The target was the invasion-associated protein from Actinomycetota, possibly a single domain of it.

Target sequence: MDSGANTVGFDCSGLVRYAFAGVGVLIPRFSGDQYNAGRHVPPAEAKRGDLIFYGPGGGQHVTLYLGNGQMLEASGSAGKVTVSPVRKAGMTPFVTRIIEY

Starting binder sequence: EEEEEEDEEEFEKMFPEEAKEARKAIKEHKNKPKEELEEVLKELDKESKEVKKELEKKPSKKIQKKFNKVLFKRIVVIILIIAS

Modelled complex:
């Protein structure tokens, strides 16, 4: 049905949606829809708070950019949140900026 | 609207302690100036590195939850900064 793992185990798509809701900003539930919920920015211009997407149309999973080449990933099924270096493999052509600053 | 409420409830079921900490962080920091929020973020980054080392030394669910909570707070503060 959906593009997969990011809807199973409540991965980073649910986490970022929850966090943005905390400041009154509503983004879609699924990563592929989140990819298109803001302005597409070249990855070289990414700023902390931007969403980084993987897989066709961003449907495979999403992370939150922390700055300094680091991103935050979550797996609800594993109960883990972690920080990883940004991976270029499988990344969509753009990151998505939800809040302009 | 109904989807929004359902999604928030589902997330809180999966990460109840982390959601509670995130709500506390929002209330505590939402009215702080950006410069103060930046200092809060620096302290959370330092804490997350310390907890990561602790988790690597002695993995446990208790320490993993501590790490999750610190990371959730980092996200909240980042979003508060960019929304300010």
């Amino acid at each position: 049905m959906d593009s997969g793992a990011n809807t199973v185990g409540f991965d980073c798509s649910g986490l970022v949606r929850y966090a943005f809701a905390g400041v009154g900003v509503l983004i879609p539930r699924f990563s592929g829809d989140q990819y298109n919920a803001g302005r597409h920015v070249p990855p070289a211009e990414a700023k902390r708070g931007d969403l980084i997407f993987y897989g066709p149309g961003g449907g495979q999973h999403v992370t939150l950019y922390l700055g300094n080449g680091q991103m935050l990933e979550a797996s609800g099924s594993a109960g883990k949140v972690t920080v990883s270096p940004v991976r270029k493999a499988g990344m969509t052509p753009f990151v998505t900026r939800i809040i302009e600053y | 609207e109904e989807e929004e409420e359902e999604d928030e409830e589902e997330f809180e079921k999966m990460f109840p302690e982390e959601a509670k900490e995130a709500r506390k962080a929002i209330k505590e920091h939402k009215n702080k100036p950006k410069e103060e929020l930046e200092e809060v973020l620096k302290e959370l980054d330092k804490e997350s590195k310390e907890v990561k080392k602790e988790l690597e030394k002695k993995p446990s669910k208790k320490i993993q939850k501590k790490f999750n909570k610190v990371l959730f707070k980092r996200i909240v503060v980042i979003i508060l900064i960019i929304a300010s």

All structures and effects described here are model predictions, untested by experiment.

The first design made the swap D7V in the binder's first helix, where the aspartate lay against target R17 and R29 and formed a salt bridge with R17. Predicted affinity was essentially unchanged, and the starting sequence was kept. Valine still touched R17 but lost both the charge pairing and the contact with R29, which suggests that this exposed salt bridge contributed little.

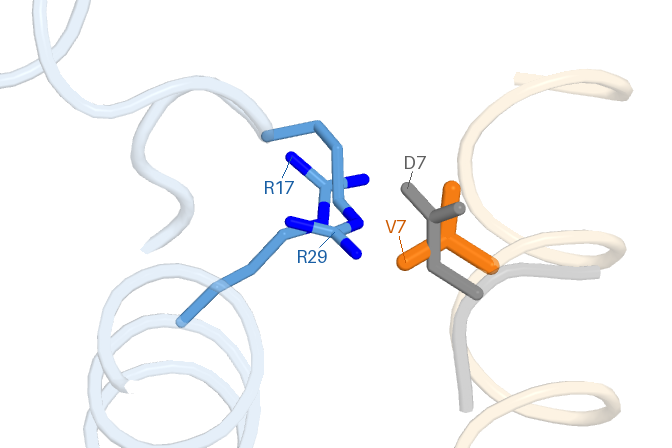
D7V beside target R17 and R29, with the old side chain in gray, the new one in orange and target residues in blue. Dashes in these pictures mark polar contacts in a single prediction; the text goes by what most predictions agree on, which may be fewer bonds.

E12D+F72K changed a first-helix glutamate that grazed target Y18 and a fourth-helix phenylalanine that rested on target L15 and V81. The pair was predicted to be tolerated, without gain, and was not adopted. D12 hydrogen-bonded to Y18, while K72 kept only the L15 contact. The lysine's hydrocarbon stem may have partly replaced the ring, or the two swaps may have offset each other.

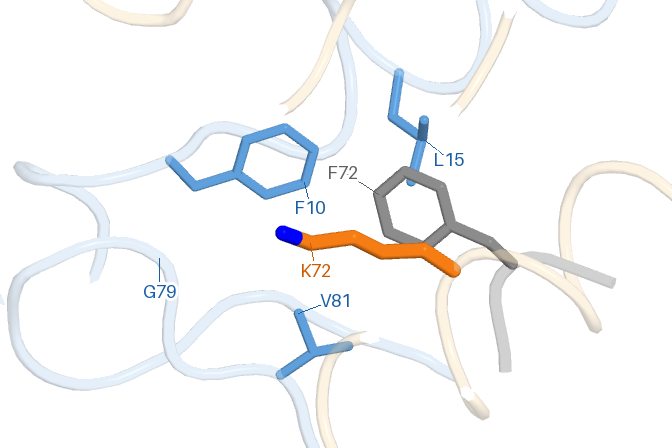
F72K with target F10, L15, G79 and V81.

F72I, made alone, replaced the same ring over target L15 and V81. The modelled interaction got stronger, and this became the best design so far. Isoleucine retained both contacts. Elsewhere, binder E10 gained a salt bridge with target R29 and binder R23 a hydrogen bond to target Y18, although binder F11 lost touch with target F10. A smaller aliphatic side chain may have let the helices settle more comfortably while still covering the nonpolar patch.

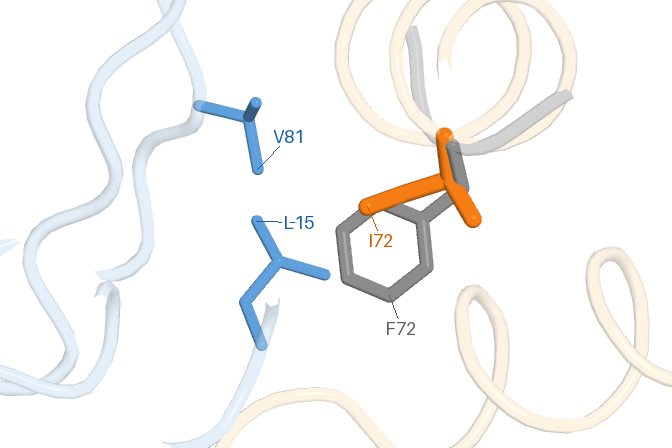
F72I with target L15 and V81.

Near the end of the fourth helix, A83E altered an alanine that sat against target V23. Predicted affinity was lower, and the alanine stayed. Glutamate kept the V23 contact and reached target I99, while binder D7 no longer lay against target R29. The extra reach put a carboxylate among hydrocarbon side chains, which probably could not repay the cost of stripping away its water.

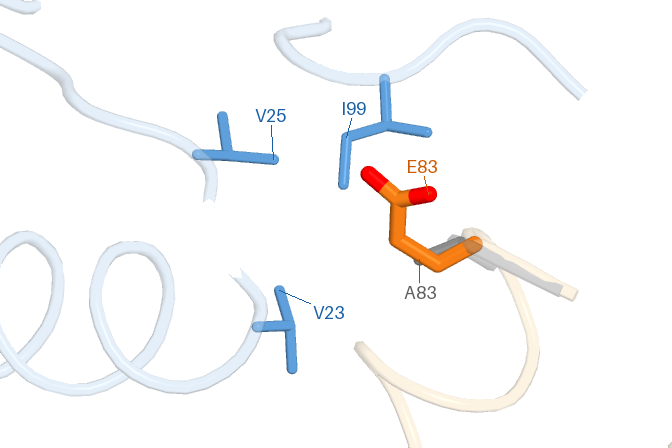
A83E with target V23, V25 and I99.

One position earlier, I82Y exchanged an isoleucine that leaned on target I99 and Y101. The swap was predicted to diminish binding sharply and was discarded. Tyrosine held both partners and added target G49; binder L41 also met target R48, while binder F15 left target G76. The contacts alone did not explain so large a loss, though the long, rigid ring may have fitted the site poorly.

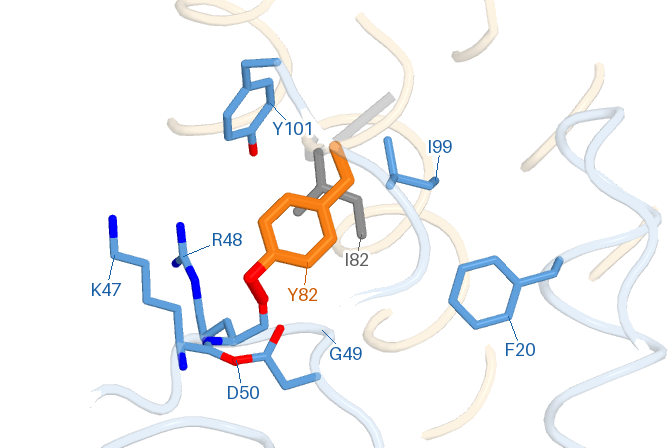
I82Y amid target F20, R48, G49, I99 and Y101.

I79L concerned a fourth-helix isoleucine nestled against target A19, F20 and V23. It was predicted to be advantageous and joined F72I in the best design so far. Leucine touched the same residues, while nearby binder I75 traded target L64 for target A19. Leucine branches farther from the backbone than isoleucine and is more at home in a helix, so shape or helix stability plausibly made the difference.

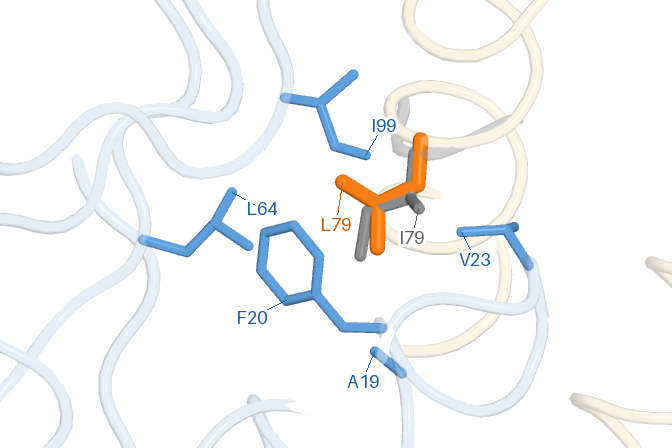
I79L with target A19, F20, V23, L64 and I99.

A22G+E38Y combined a swap in the second helix, where alanine brushed target Y18, with one in the third, where glutamate formed a salt bridge with target R48. This design was much less likely to bind, by the model, and was dropped. Neither new residue kept a lasting hold on the target, and binder E8 and E12 lost their contacts with Y18. Glycine could have loosened its helix, and tyrosine removed a charge pair, but their shares of the loss could not be separated.

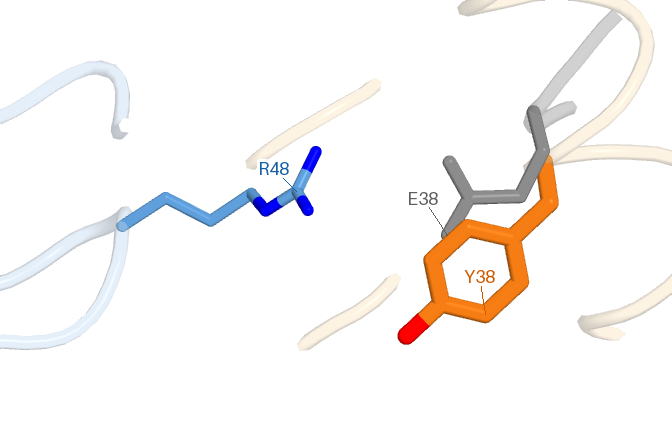
E38Y beside target R48.

E10V replaced the first-helix glutamate that paired with target R29. The modelled interaction got weaker, so E10 was retained. Valine found no stable partner. Binder K52 gained a hydrogen bond to the backbone of target V83, but binder N68 lost its bonds to the backbone of target G79 and V81, and binder R23 its bond to target Y18. These distant losses may have mattered more than the salt bridge, perhaps because valine, a poor helix former, altered how the binder sat.

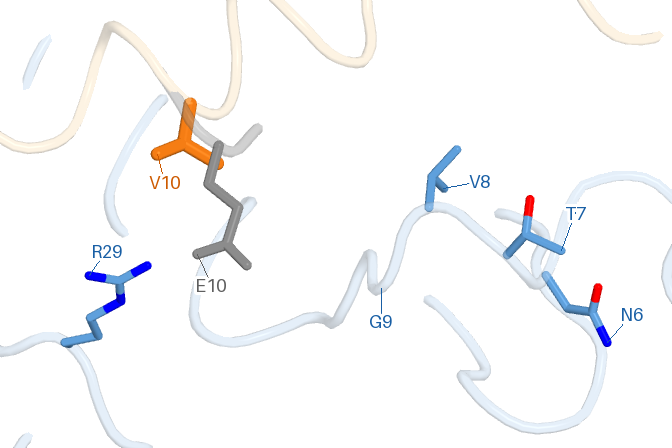
E10V near target N6, T7, V8, G9 and R29.

I82W returned to the isoleucine lying against target I99 and Y101. Predicted affinity was far lower, and the swap was rejected. The model could not place the binder reliably, so no new contacts could be assigned. Taken with the tyrosine result, this suggested that the site suited a compact aliphatic group much better than a large aromatic one.

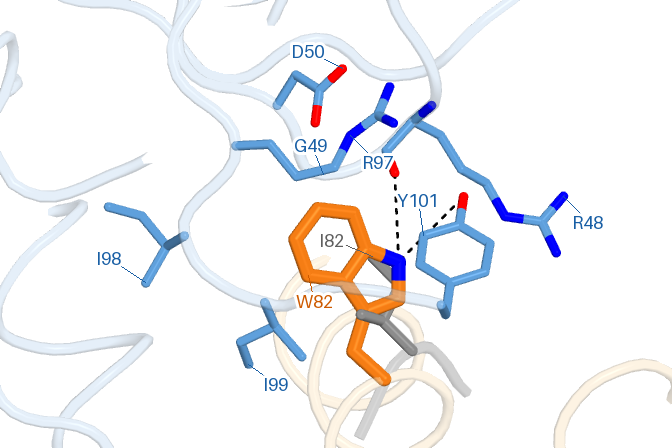
I82W with target R48, G49, D50, I99 and Y101.

In the fourth helix, N68H changed an asparagine that touched target V81 and hydrogen-bonded to the backbone of target G79 and V81. It was predicted to be severely damaging and was not kept. Histidine lay against target K80 and V81 and preserved the V81 bond, but not the one to G79. Binder Q64 also lost target K80, and binder I72 lost target L15. Asparagine's small amide can donate and accept hydrogen bonds at once, in a geometry that the bulkier ring probably could not reproduce.

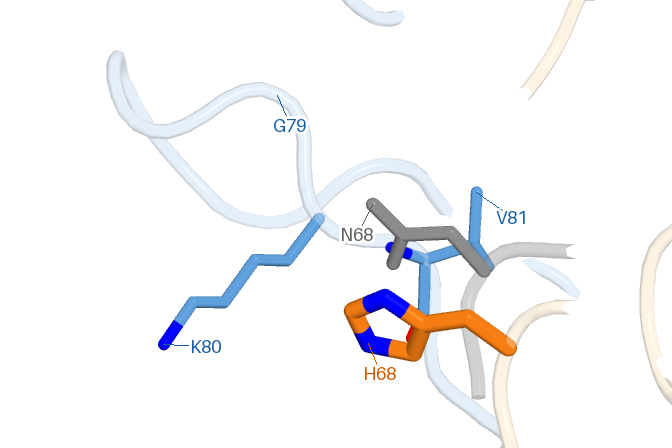
N68H beside target G79, K80 and V81.

D7N+A19P altered the binder's aspartate, by now salt-bridged to both R17 and R29 of the target, and a second-helix alanine resting on target Y18. The pair was predicted to diminish binding and was set aside. N7 gave up the salt bridges for a backbone hydrogen bond with R29 and contacts with target R29 and F30, while P19 still touched Y18. Since removing the charge at position 7 had been tolerated earlier, strain from proline in a helix was a reasonable suspect, though neither swap was tried alone.

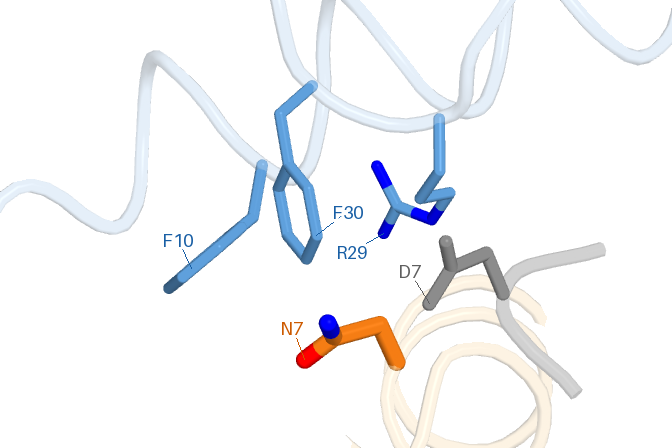
D7N with target F10, R29 and F30, the old binder being superimposed on the new pose.

D7V was then tried on the best design so far, where the aspartate bridged target R17 and R29. The modelled interaction stayed about as strong, and D7 remained. Valine lay against target R17 and Y18. Modest nonpolar contact apparently served about as well as charge pairing at this position.

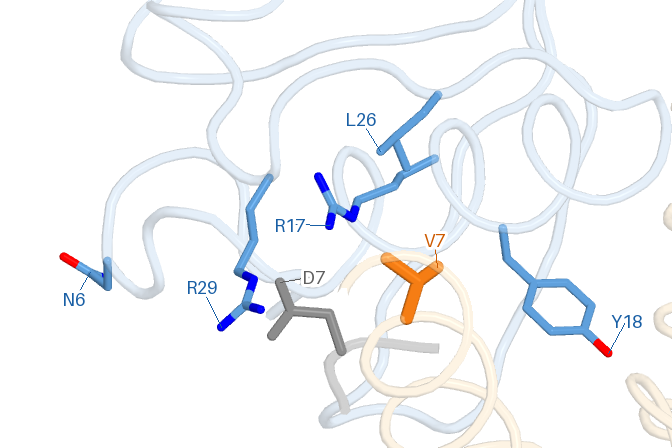
D7V with target R17, Y18, L26 and R29.

Next door, E8N shortened a glutamate that leaned on target Y18. Predicted affinity hardly moved, so the swap was not carried forward. Asparagine maintained the contact with the tyrosine, implying that neither the negative charge nor the extra length was needed.

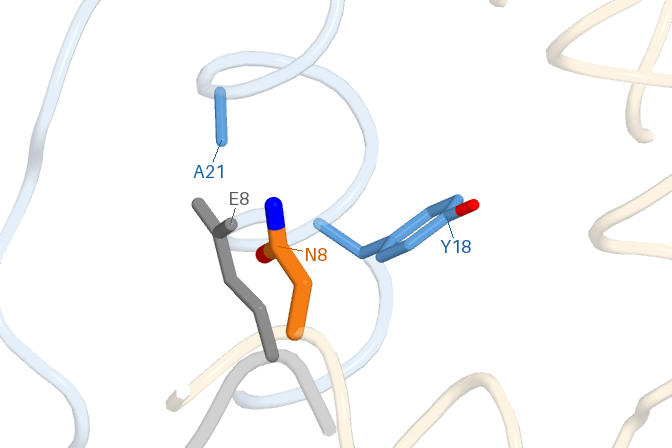
E8N with target Y18 and A21.

E10L revisited the glutamate paired with target R29. The swap was predicted to be tolerated, and the best design so far stood. Leucine reached target F10, which binder M14 ceased to touch, while binder D7 lost its salt bridge with target R17 and binder E8 left target Y18. The R29 pairing therefore seemed dispensable. Leucine may have fared better than valine because it favors a helix and could reach a nonpolar partner.

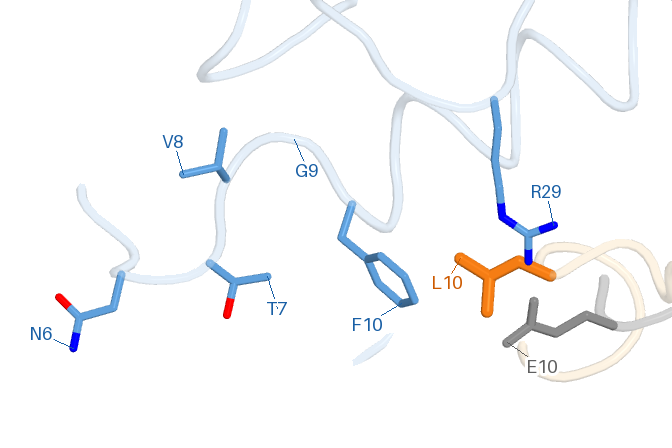
E10L with target V8, G9, F10 and R29.

E10P+F15L changed that same R29-pairing glutamate along with a phenylalanine, in the loop after the first helix, that lay against target G79. The modelled interaction got far weaker, and both swaps were abandoned. The binder moved on the target: P10 had no persistent partner, binder L15 touched target F10 instead of G79, and binder D7 lost its salt bridges. Proline may have distorted the helix, or the loop may have needed its aromatic ring; the design could not distinguish these explanations.

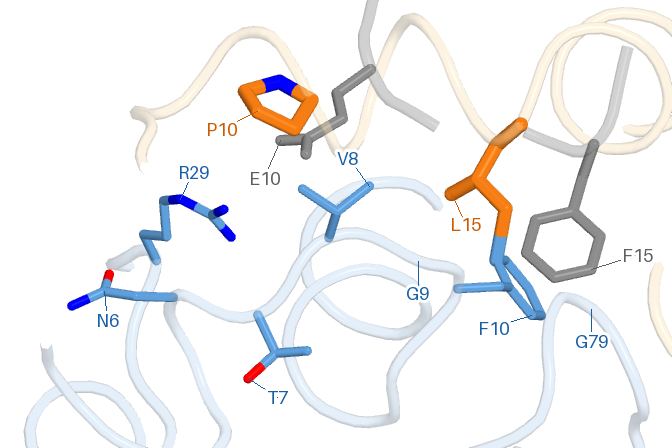
E10P and F15L with target G9, F10, R29 and G79.

E4N+I75A paired a swap at a first-helix glutamate touching target R17 and L26 with one at a fourth-helix isoleucine touching target L15, A19 and L72. Together they were predicted to boost binding, and both entered the best design so far. N4 hydrogen-bonded to R17, A75 only skimmed target L64 and L72, and binder L71 gained contact with target L72. The new hydrogen bond may have helped, or the smaller residue may have relieved crowding, but neither swap could be credited separately.

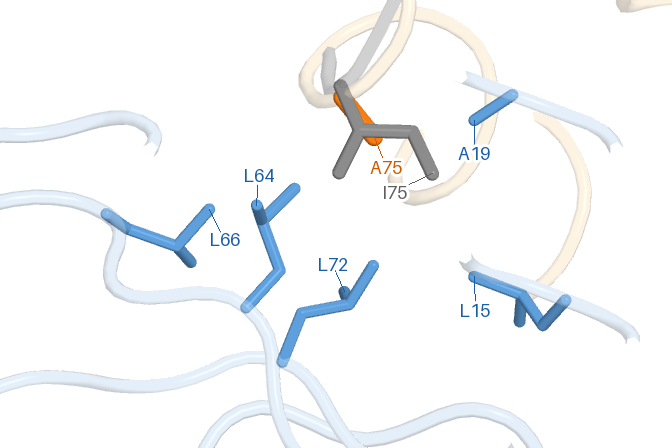
I75A with target L15, A19, L64, L66 and L72.

I78T replaced a fourth-helix isoleucine lying against target R48 and L66. The design was about as likely to bind, by the model, and was not taken up. Threonine kept R48 but lost L66, and binder L71 slipped from target L72. A position bordering a charged residue was probably exposed enough to accept a small polar group.

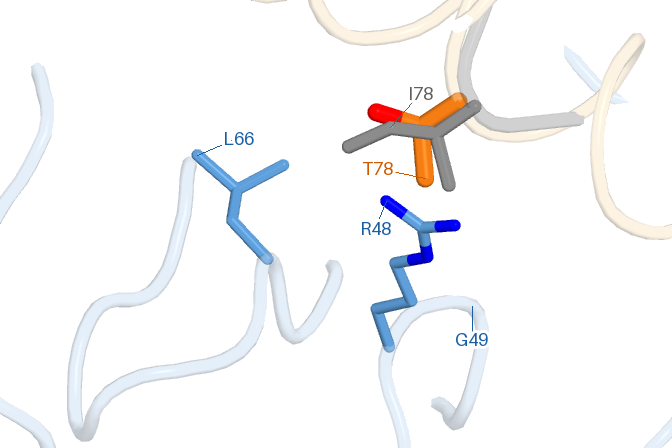
I78T with target R48, G49 and L66.

I78T+I81V repeated that swap at the isoleucine beside target R48 and L66 and also trimmed binder I81, which had only a glancing contact with R48. Predicted affinity was again similar, and neither swap was adopted. T78 still touched R48 and V81 of the binder remained marginal, while binder A75 and V76 settled against target L72 and A19, respectively. Position 81 appeared too peripheral for one methyl group to matter.

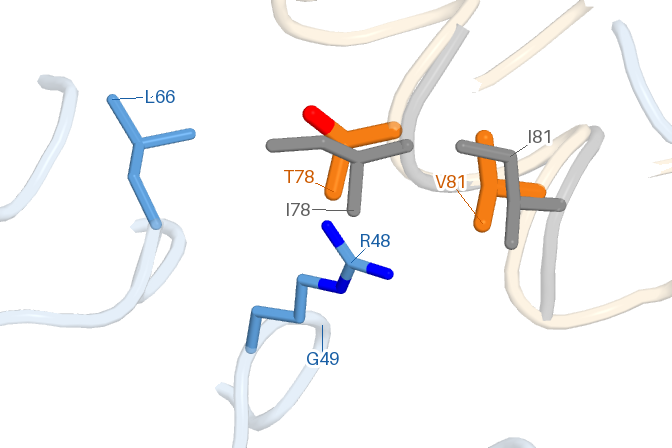
I78T and I81V with target R48, G49 and L66.

L71F enlarged a fourth-helix leucine seated among target L72, V81, T82 and V83. It was predicted to be highly damaging, and leucine was kept. Phenylalanine made no lasting contact with the target. Binder Q64 also lost target K80, binder N68 its hydrogen bond to target G79, and binder R23 its bond to target Y18. The ring probably could not fit the leucine's site and disturbed the neighboring stretch of helix.

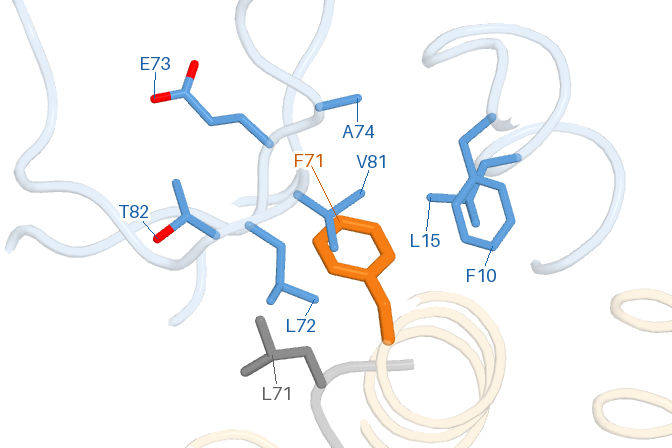
L71F with target L15, L72, V81 and T82.

The best design overall carried E4N+F72I+I75A+I79L. Its predicted affinity was far higher than that of the starting binder, and its interface was modelled with confidence.

Final binder sequence: EEENEEDEEEFEKMFPEEAKEARKAIKEHKNKPKEELEEVLKELDKESKEVKKELEKKPSKKIQKKFNKVLIKRAVVILLIIAS

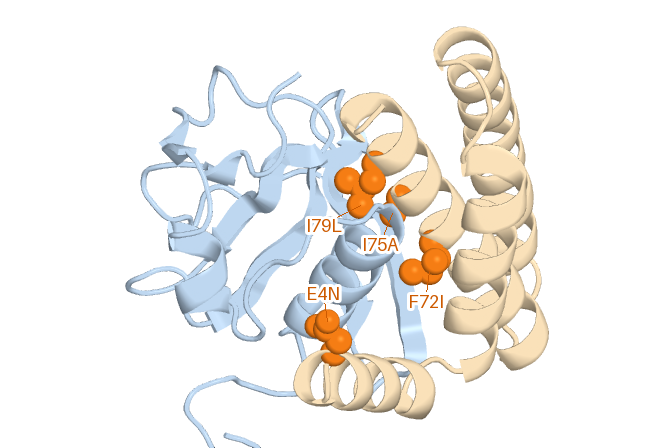
The whole final complex, with the target in pale blue, the binder in pale orange and the side chains that differ from the start as orange spheres.

For this target, the predictions favored a fourth helix presenting closely fitted aliphatic side chains: leucine at 71 against target L72 and V81 to V83, isoleucine at 72 over target L15 and V81, leucine at 79 against target A19, F20 and V23, and isoleucine at 82 against target I99 and Y101. They also favored asparagine at 68, bonded to the backbone of target G79 and V81, and alanine over glutamate at 83. Alanine at 75 was favored in combination with asparagine at 4, which bonded to target R17.

The rest of the modelled interface included binder F11 against target G14, L15 and Y18, binder F15 against the target stretch from A74 to V81, binder A19, A22 and R23 around target Y18, and the salt bridge from binder E38 to target R48, although none of these was tested by a lone swap. Binder positions 7, 8, 78 and 81 allowed some variation, and position 10 accepted leucine in place of glutamate.

The predictions argued against aromatic rings at 71 and 82, histidine at 68, an acid at 83 and valine at 10, and, less certainly, against proline or glycine within the helices. Overall, they favored side chains that matched the shape of their sites over ones that simply touched more of the target.